The target was the N-terminal domain-containing portion of a prophage tail fiber protein from Serratia marcescens. Its site combined loops, strands and a short helical stretch, with both hydrophobic and charged side chains. The binder was an antibody Fv. All structures and outcomes here were computed predictions, and no binding was measured.

Target sequence: MTLISGVLKGPYGDSRSGVTITMRSMKTSSTVLNLAKSQSVTDDAGRYSLNIEPGAYEVIVSVYGAQPERVGTIEVYTDSLPGTLNDFLRRPG

Starting design: VH: QVQLQESGAEVMKPGASVKISCKATGYTYNLLWMEWVKQRPGHGLEWIGEILIDDGKTYYNEKFKGKATFTADTSSNTAYMQLSSLTSEDSAVYYCAREHRGDEYWGQGTTLTVSS VL: DIELTQSPATLSVTPGDSVSLSCRASQSVSNYLHWYQQKSHESPRLLIKYATESASGIPSRFSGSGSGTDFTLSINSVETEDFGMYFCQQLYYREWTFGGGTKLEIK

Computed backbone of the complex, before any changes:
């Protein structure tokens, strides 16, 4: 598993607390896997922490009372190093 | 309604330095990288590098190391590119670009003219 | 080093014609290829993302196909407003690479 952690910020550097970050597996096959650990809610300082198995994921950010926002996709490899969400939101290569 | 607004056109003398800005508006979160691209007639589009406004982390095309320096101001959601030791080869249009919801958005471009 | 080779360099057409523009990568970029339109004195405008997906607000006459190394942008029934430059771009690697462009001009 790879640790993805950091501080979620708004456009002017303000920390965003109470925001749910969801990693949804992009596999559409009949693979049965419980992924309860695929979410993190940002704390009072905007901090998040996720331990993610290798795979491809879409990243969804949501706040109560607002439409979820699909931010992008990430790929996690067995040799991926720990990093922030933004480190992973870059494309592979 | 996301928008990238670049600073205005510049006319500079050889040997000078210039700083180009790119202000992002309409984004909900400070996520994803700001890209910088150079366009000259006859040379097409060249990627200069990228910066995370969030923490100032940068990556440069090796070709532009020593020429371009990226900085950012998180409180204004603004990225900057400084070009140093200007020559006529630096005359170009410079774009910033940033992804939002899978679409790439581009600034309007900053025209730099380097002339004696 | 990834090279993107676009052909033809120039394409002269009559409004209403259908055309195809080619982009070939020197090695596989999977589906990480974008198509842009650039009119004179304007910034690039994203048309097709990830080889086949239409960007927001793009007319349906623009479509993309291909994967790996061979990619095609199709314009069905060219309009006079489509005149300009068309670029492909790979984003499989961190360093972005652009094709040399195809100029679409009205005959």
């Amino acid at each position: 598993m790879t640790l993805i952690s950091g501080v979620l910020k708004g456009p002017y550097g303000d920390s965003r607390s109470g925001v749910t970050i969801t990693m949804r597996s992009m596999k559409t096959s009949s693979t049965v896997l419980n992924l309860a650990k695929s979410q993190s809610v940002t704390d009072d300082a905007g901090r998040y922490s996720l331990n993610i198995e290798p795979g491809a994921y879409e990243v969804i950010v949501s706040v109560y009372g607002a439409q979820p926002e699909r931010v992008g996709t990430i790929e996690v490899y067995t040799d991926s190093l720990p990093g922030t969400l933004n480190d992973f939101l870059r494309r592979p290569g | 309604q996301v928008q990238l607004q670049e600073s205005g056109a510049e006319v500079m003398k050889p040997g000078a330095s210039v700083k180009i800005s790119c202000k992002a508006t309409g984004y909900t979160y400070n996520l994803l990288w700001m890209e910088w691209v150079k366009q000259r007639p006859g040379h097409g589009l060249e990627w200069i590098g990228e910066i995370l406004i969030d923490d100032g982390k940068t990556y440069y095309n090796e070709k532009f190391k020593g020429k371009a320096t990226f900085t950012a101001d998180t409180s204004s959601n603004t990225a900057y590119m400084q070009l140093s030791s200007l020559t006529s080869e630096d005359s170009a249009v410079y774009y910033c670009a940033r992804e939002h919801r899978g679409d790439e958005y581009w600034g309007q471009g900053t025209t730099l003219t380097v002339s004696s | 080093d990834i090279e993107l080779t676009q052909s033809p360099a120039t394409l002269s057409v009559t409004p209403g014609d259908s055309v195809s523009l080619s982009c070939r990568a020197s090695q596989s970029v999977s589906n990480y290829l974008h198509w842009y339109q650039q009119k004179s004195h304007e910034s690039p405008r994203l048309l097709i993302k990830y080889a086949t997906e239409s960007a927001s607000g793009i007319p349906s006459r623009f479509s993309g196909s291909g994967s790996g190394t061979d990619f095609t942008l199709s314009i069905n029934s060219v309009e006079t407003e489509d005149f300009g430059m068309y670029f492909c771009q790979q984003l499989y690697y961190r360093e972005w690479t652009f094709g040399g462009g195809t100029k679409l001009e009205i005959k």

Binder residues are marked HC (heavy chain) or LC (light chain) and numbered sequentially along each chain; unmarked residues belong to the target. Each trial was compared with the parent, the best design up to that point.

## Trial 1

With HC N30V and HC L32Y, the design was expected to be a much weaker binder. In the parent's CDR-H1, HC Asn30 hydrogen-bonded through its backbone to Lys9 and Asn86, and HC Leu32 rested against Leu89. The variant had no reliable pose, leaving each substitution's role unknown.

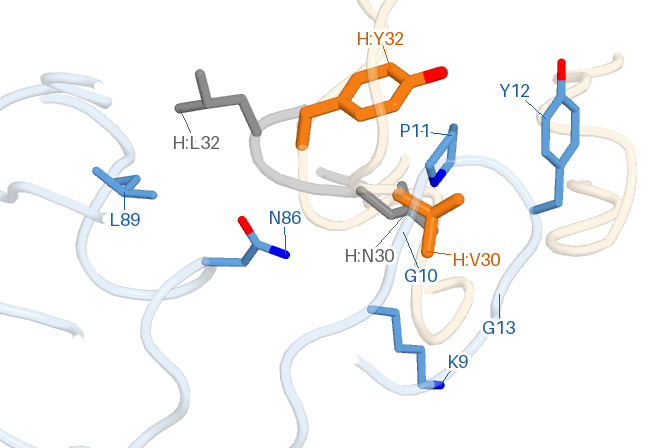
HC N30V and HC L32Y laid onto the parent's pose near Lys9, Asn86 and Leu89, with old side chains gray, new ones orange and target residues blue. In every panel, a dashed line is a polar contact in that particular model; the text follows the consensus of the predictions, so the two can differ.

## Trial 2

HC N30T with HC L32G was also expected to give a far weaker binder, and could not be placed confidently. Threonine branches close to the bonding backbone, while glycine leaves no side chain to meet Leu89. Either might have unsettled the loop.

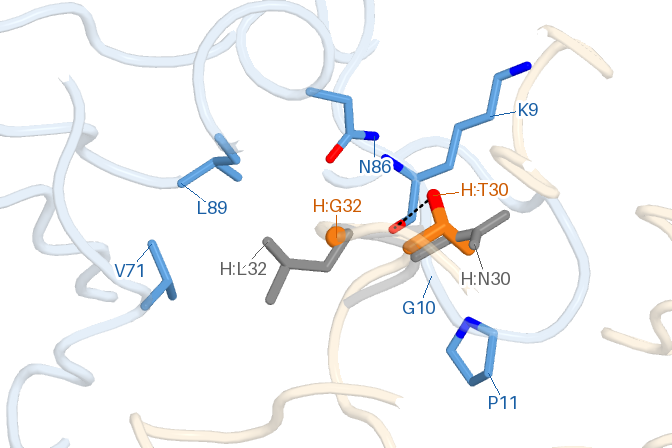
HC N30T and HC L32G with Lys9, Asn86 and Leu89.

## Trial 3

HC G102L was expected to make a much stronger binder and was carried forward. The CDR-H3 glycine had made no steady target contact, whereas leucine packed against Arg70 and Gly72. Covering this strand with a nonpolar side chain probably outweighed the loss of HC Tyr59's contact with Arg90.

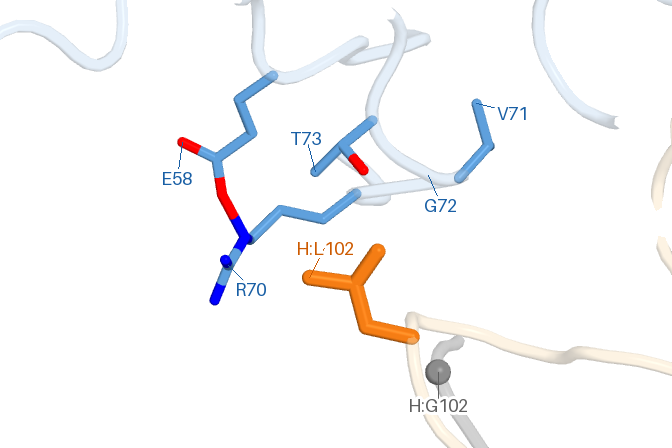
HC G102L beside Arg70, Val71 and Gly72.

## Trial 4

A far weaker binder was expected from HC E50I and HC D54E. In CDR-H2, HC Glu50 had formed a salt bridge with Arg90, and HC Asp54 another with Lys9. Isoleucine removed one charge and glutamate lengthened the other's reach, but without a dependable pose their effects remained uncertain.

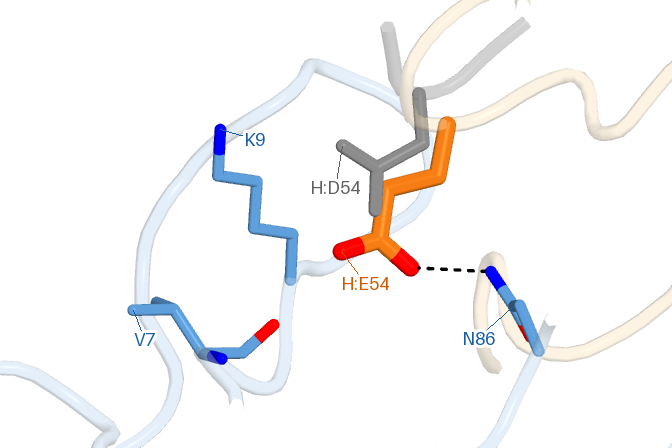
HC D54E near Val7, Lys9 and Asn86.

## Trial 5

HC D54F and LC Y32L left the design expected to be a much weaker binder. Phenylalanine could not replace the salt bridge to Lys9, nor leucine the hydrogen bond from LC Tyr32, in CDR-L1, to Glu75. These polar losses may explain why no convincing complex emerged.

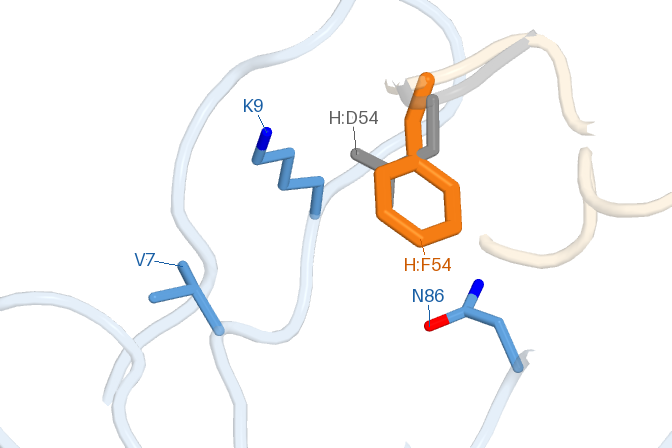
HC D54F laid onto the parent's pose near Lys9 and Asn86.

## Trial 6

The HC W33F variant was expected to be a weaker binder. Phenylalanine kept this CDR-H1 position's packing against Arg90 but lost tryptophan's hydrogen bond to the Asn86 backbone. The HC Glu50 salt bridge to Arg90 also disappeared. An aromatic ring alone seemed insufficient without the indole NH.

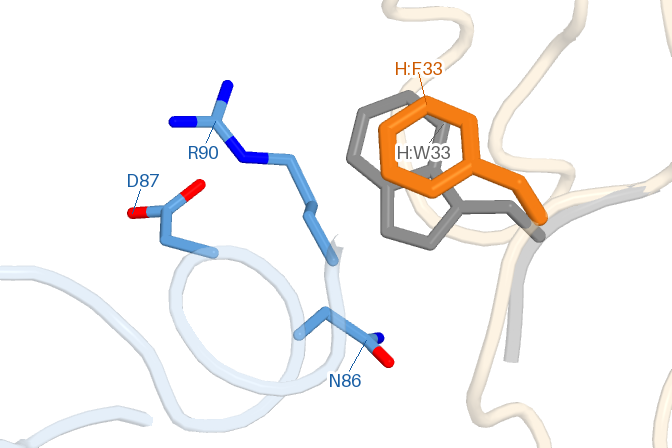
HC W33F with Asn86, Asp87 and Arg90.

## Trial 7

Combining HC L31R and HC K57R was expected to produce a much weaker binder, with no trustworthy pose. HC Leu31 in CDR-H1 had nestled among Leu8, Val71, Leu85 and Leu89, a hydrophobic setting probably ill suited to arginine. The other substitution kept the charge that HC Lys57, in CDR-H2, had paired with Asp87, but was not tested separately.

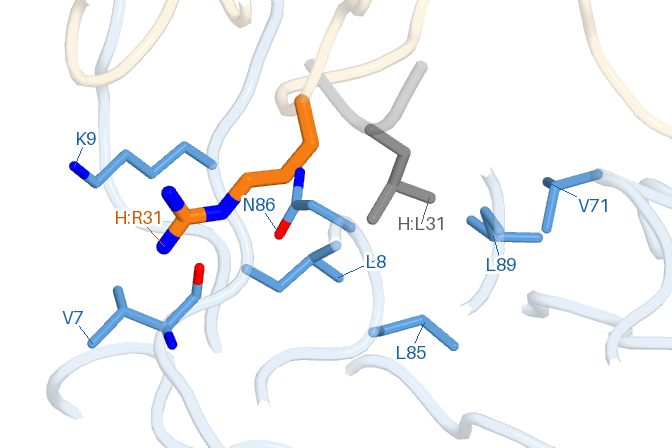
HC L31R laid onto the parent's pose among Leu8, Val71, Leu85 and Leu89.

## Trial 8

For HC W33Y plus LC Y50Q, the expectation was a far weaker binder. Tyrosine, like phenylalanine, lay against Arg90 without bonding to the Asn86 backbone, suggesting that the donor's position mattered. LC position 50, in CDR-L2, only grazed the target before and after. Elsewhere, HC Asn30 lost its bond to Asn86 and LC Tyr32 its packing against Pro92.

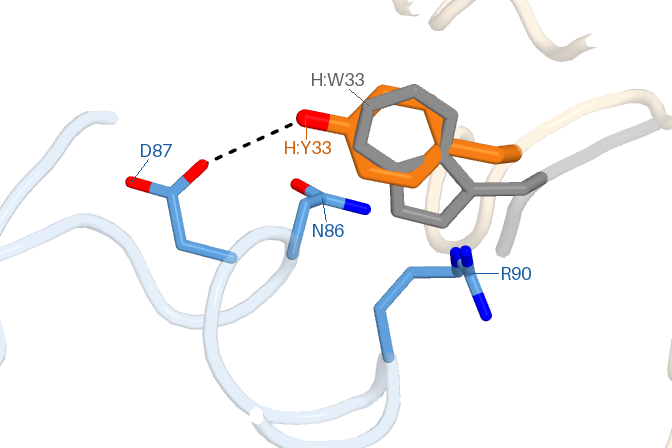
HC W33Y beside Asn86, Asp87 and Arg90.

## Trial 9

HC Y29F with HC L52I was expected to be a much weaker binder. HC Tyr29 in CDR-H1 had contacted Leu8, Arg16, Val19 and Val61, and HC Leu52 in CDR-H2 had lain against Asn86. Removing a hydroxyl and moving a branch were small changes, and the parent's contacts did not explain why the pose became unreliable.

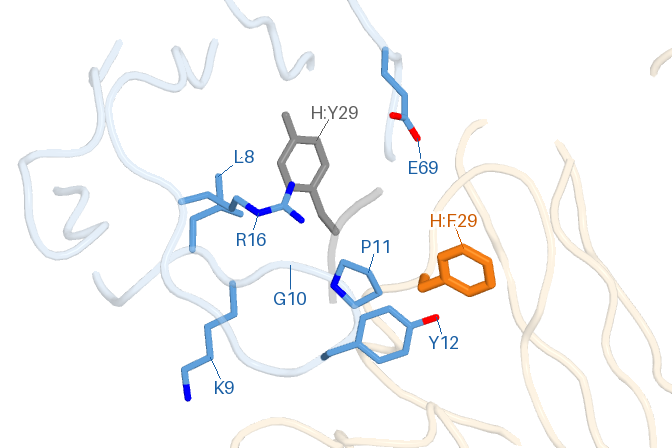
HC Y29F laid onto the parent's pose near Leu8 and Arg16.

## Trial 10

After HC N30W and LC E95D, a much weaker binder was expected, and the placement was uncertain. LC Glu95 in CDR-L3 had no steady target contact. Suspicion therefore fell on the bulky tryptophan at a position bonded to Lys9 and Asn86, though the pair could not establish this.

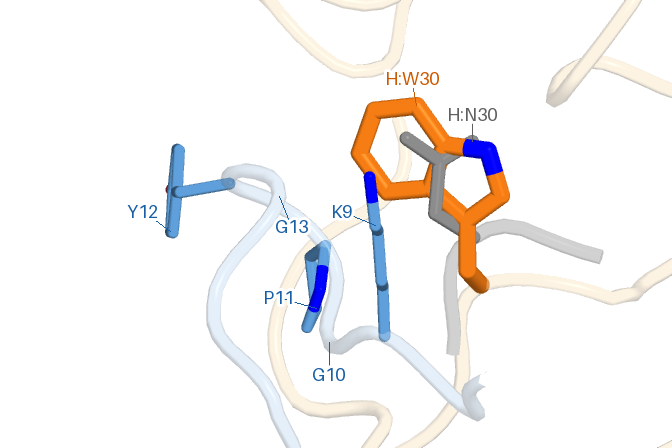
HC N30W near Lys9, Pro11 and Tyr12.

## Trial 11

HC N30I alone was expected to yield a far weaker binder, again without a reliable pose. Asparagine's bonds to Lys9 and Asn86 used backbone atoms that isoleucine also has, so the result was not a simple loss of a bonding group. Asparagine may have supported a loop shape that branched or bulky replacements disfavored.

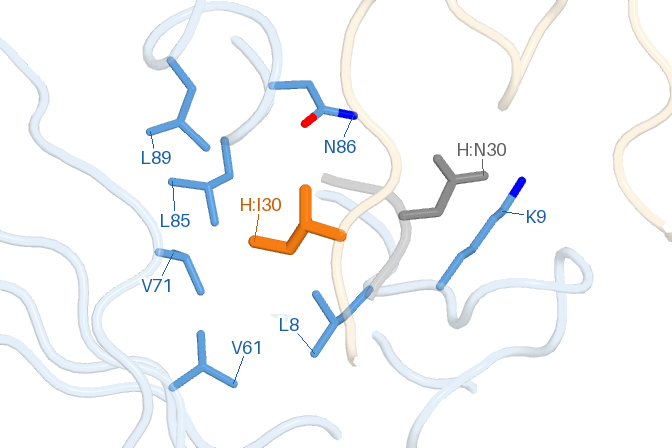
HC N30I with Leu8, Lys9 and Asn86.

## Trial 12

The design carrying HC Y29R and HC E99D was expected to be a much weaker binder. Arginine would have replaced the ring against Leu8, Val19 and Val61 and brought positive charge near Arg16. HC Glu99 in CDR-H3 had only brushed Val71 and Gly72. No credible pose was available to distinguish the effects.

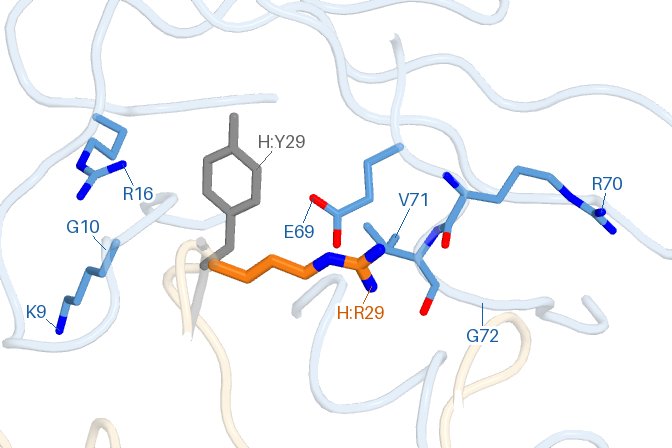
HC Y29R laid onto the parent's pose near Arg16 and Glu69.

## Trial 13

LC L91N and LC E95L together were expected to give a stronger binder, and both joined HC G102L in the parent. In CDR-L3, LC Leu91 had scarcely reached Pro92; asparagine packed against Arg91 and made a backbone hydrogen bond to it. LC position 95 still had no steady contact.

LC Tyr32 and LC Tyr92 gained hydrogen bonds to Arg91, and LC Arg94 gained a backbone bond with Pro92, although LC Tyr32 stopped packing against that proline. This polar network plausibly explained the gain, but neither substitution could be credited alone.

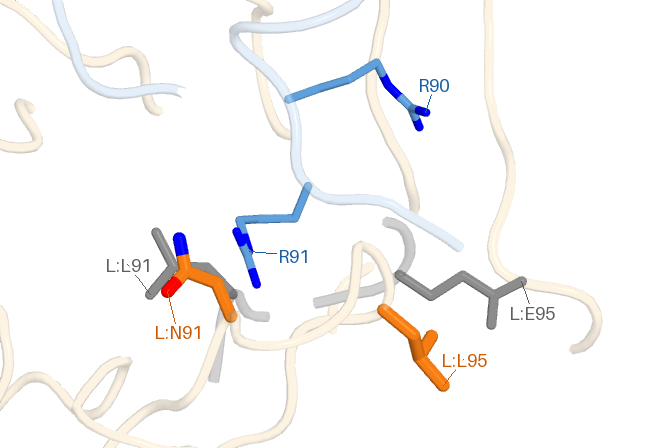
LC L91N and LC E95L with Arg90 and Arg91.

## Trial 14

A much weaker binder was expected with HC Y29I and HC L52F. Isoleucine offered less reach than tyrosine toward Leu8, Arg16, Val19 and Val61, while phenylalanine added bulk where leucine had met Asn86. Either could have spoiled the fit, and the pose remained unresolved.

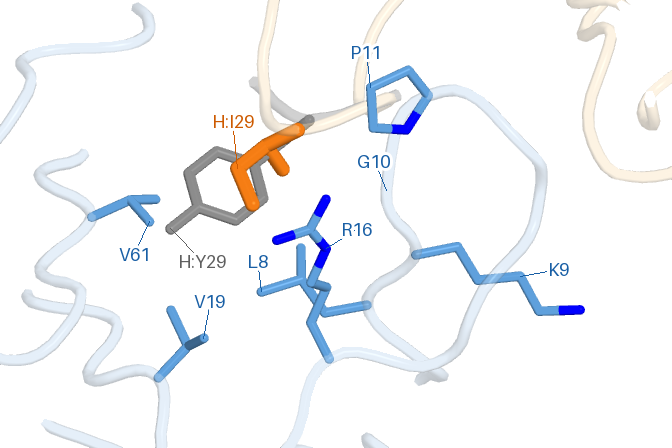
HC Y29I near Leu8, Arg16, Val19 and Val61.

## Trial 15

On its own, HC L31F was expected to make a far weaker binder, with no dependable placement. Leucine had fitted among Leu8, Val71, Leu85 and Leu89 while its backbone bonded to Asn86. Phenylalanine is also hydrophobic, so this pocket appeared to select for size and shape as well.

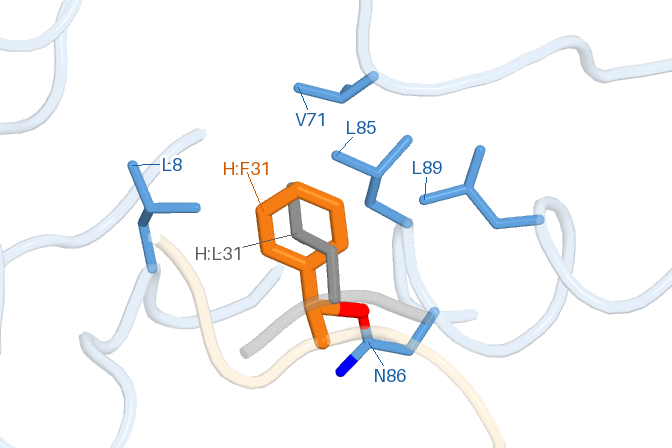
HC L31F among Leu8, Val71, Leu85 and Leu89.

## Trial 16

HC R101G with LC Y92D was expected to be a weaker binder. In CDR-H3, glycine exchanged arginine's packing and salt bridge with Glu69 for a backbone bond with Val71. In CDR-L3, aspartate lost tyrosine's backbone bond to Arg91 and made only slight contact.

HC His100 gained a bond to Glu69, and HC Glu50 and LC Arg94 gained contacts with Arg90. These apparently did not compensate, as HC Leu102 also left Gly72, LC Tyr32 lost its bond to Arg91, and LC Asn91 stopped packing there.

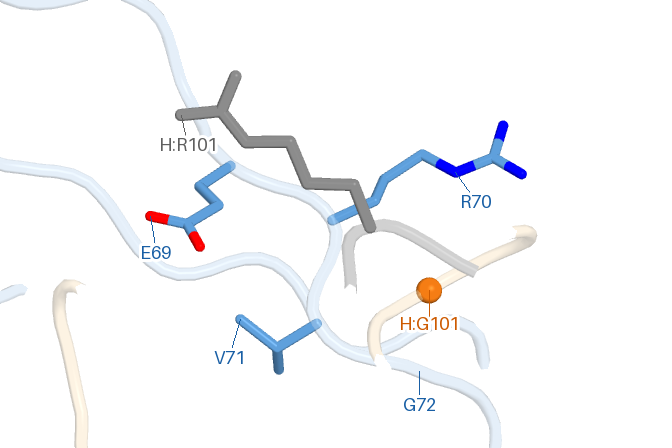
HC R101G with Glu69, Arg70, Val71 and Gly72.

## Trial 17

HC N30T and LC Y32E were expected to result in a much weaker binder, lacking a secure pose. LC Tyr32 had hydrogen-bonded to Glu75 and Arg91 and packed against the latter. Glutamate might attract Arg91 but repel Glu75. Its effect could not be separated from replacing HC Asn30, already a sensitive position.

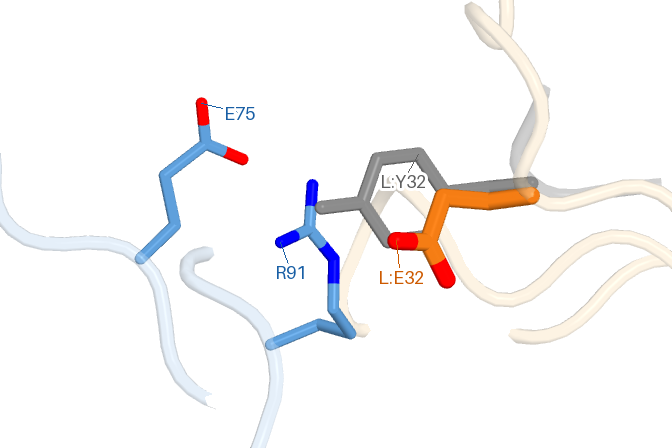
LC Y32E laid onto the parent's pose near Glu75 and Arg91.

## Trial 18

With HC T28S and HC Y29I, the expectation was a far weaker binder. HC Thr28 in CDR-H1 had bonded to Glu69 and, through its backbone, to Arg16; serine could in principle do both. Losing the neighboring tyrosine's packing seemed the likelier cause, but the pose was too uncertain to tell.

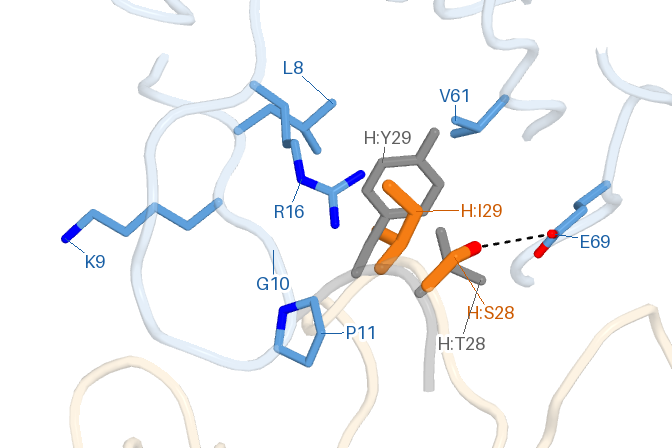
HC T28S and HC Y29I near Leu8, Arg16 and Glu69.

## The resulting design

The best design came from trial 13 and carried HC G102L, LC L91N and LC E95L. It had a confidently modelled interface and was expected to be a much stronger binder than the starting design.

Final design: VH: QVQLQESGAEVMKPGASVKISCKATGYTYNLLWMEWVKQRPGHGLEWIGEILIDDGKTYYNEKFKGKATFTADTSSNTAYMQLSSLTSEDSAVYYCAREHRLDEYWGQGTTLTVSS VL: DIELTQSPATLSVTPGDSVSLSCRASQSVSNYLHWYQQKSHESPRLLIKYATESASGIPSRFSGSGSGTDFTLSINSVETEDFGMYFCQQNYYRLWTFGGGTKLEIK

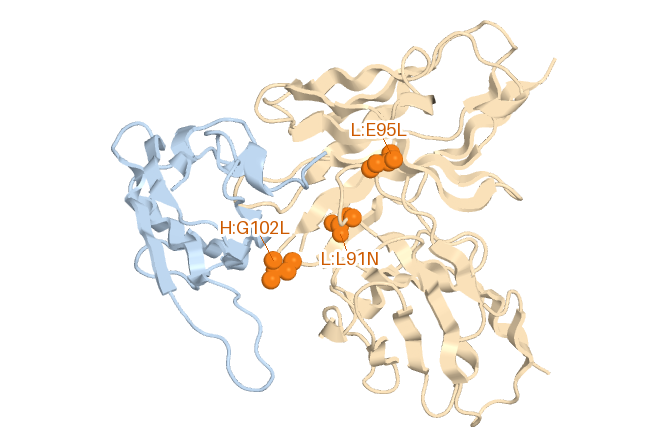
The whole final complex, with the target pale blue, the binder pale orange and side chains differing from the start as orange spheres.

The predictions favored keeping CDR-H1 intact: leucine at HC 31 in the hydrophobic pocket, asparagine at HC 30 beside Lys9 and Asn86, and tryptophan at HC 33 bonding to the Asn86 backbone. Leucine at HC 102 added useful packing against Arg70 and Gly72.

Evidence from paired substitutions was less direct. It supported tyrosine at HC 29, a hydrogen-bonding network from LC Tyr32, LC Asn91 and LC Tyr92 around Arg91, and complementary charges: HC Glu50 with Arg90, HC Asp54 with Lys9, HC Lys57 with Asp87 and HC Arg101 with Glu69.

The predictions argued against branched or bulky residues at HC 30, an aromatic ring or probably a charge at HC 31, and smaller aromatics at HC 33. They favored adding contacts where the binder had barely engaged the target while preserving its closely fitted core.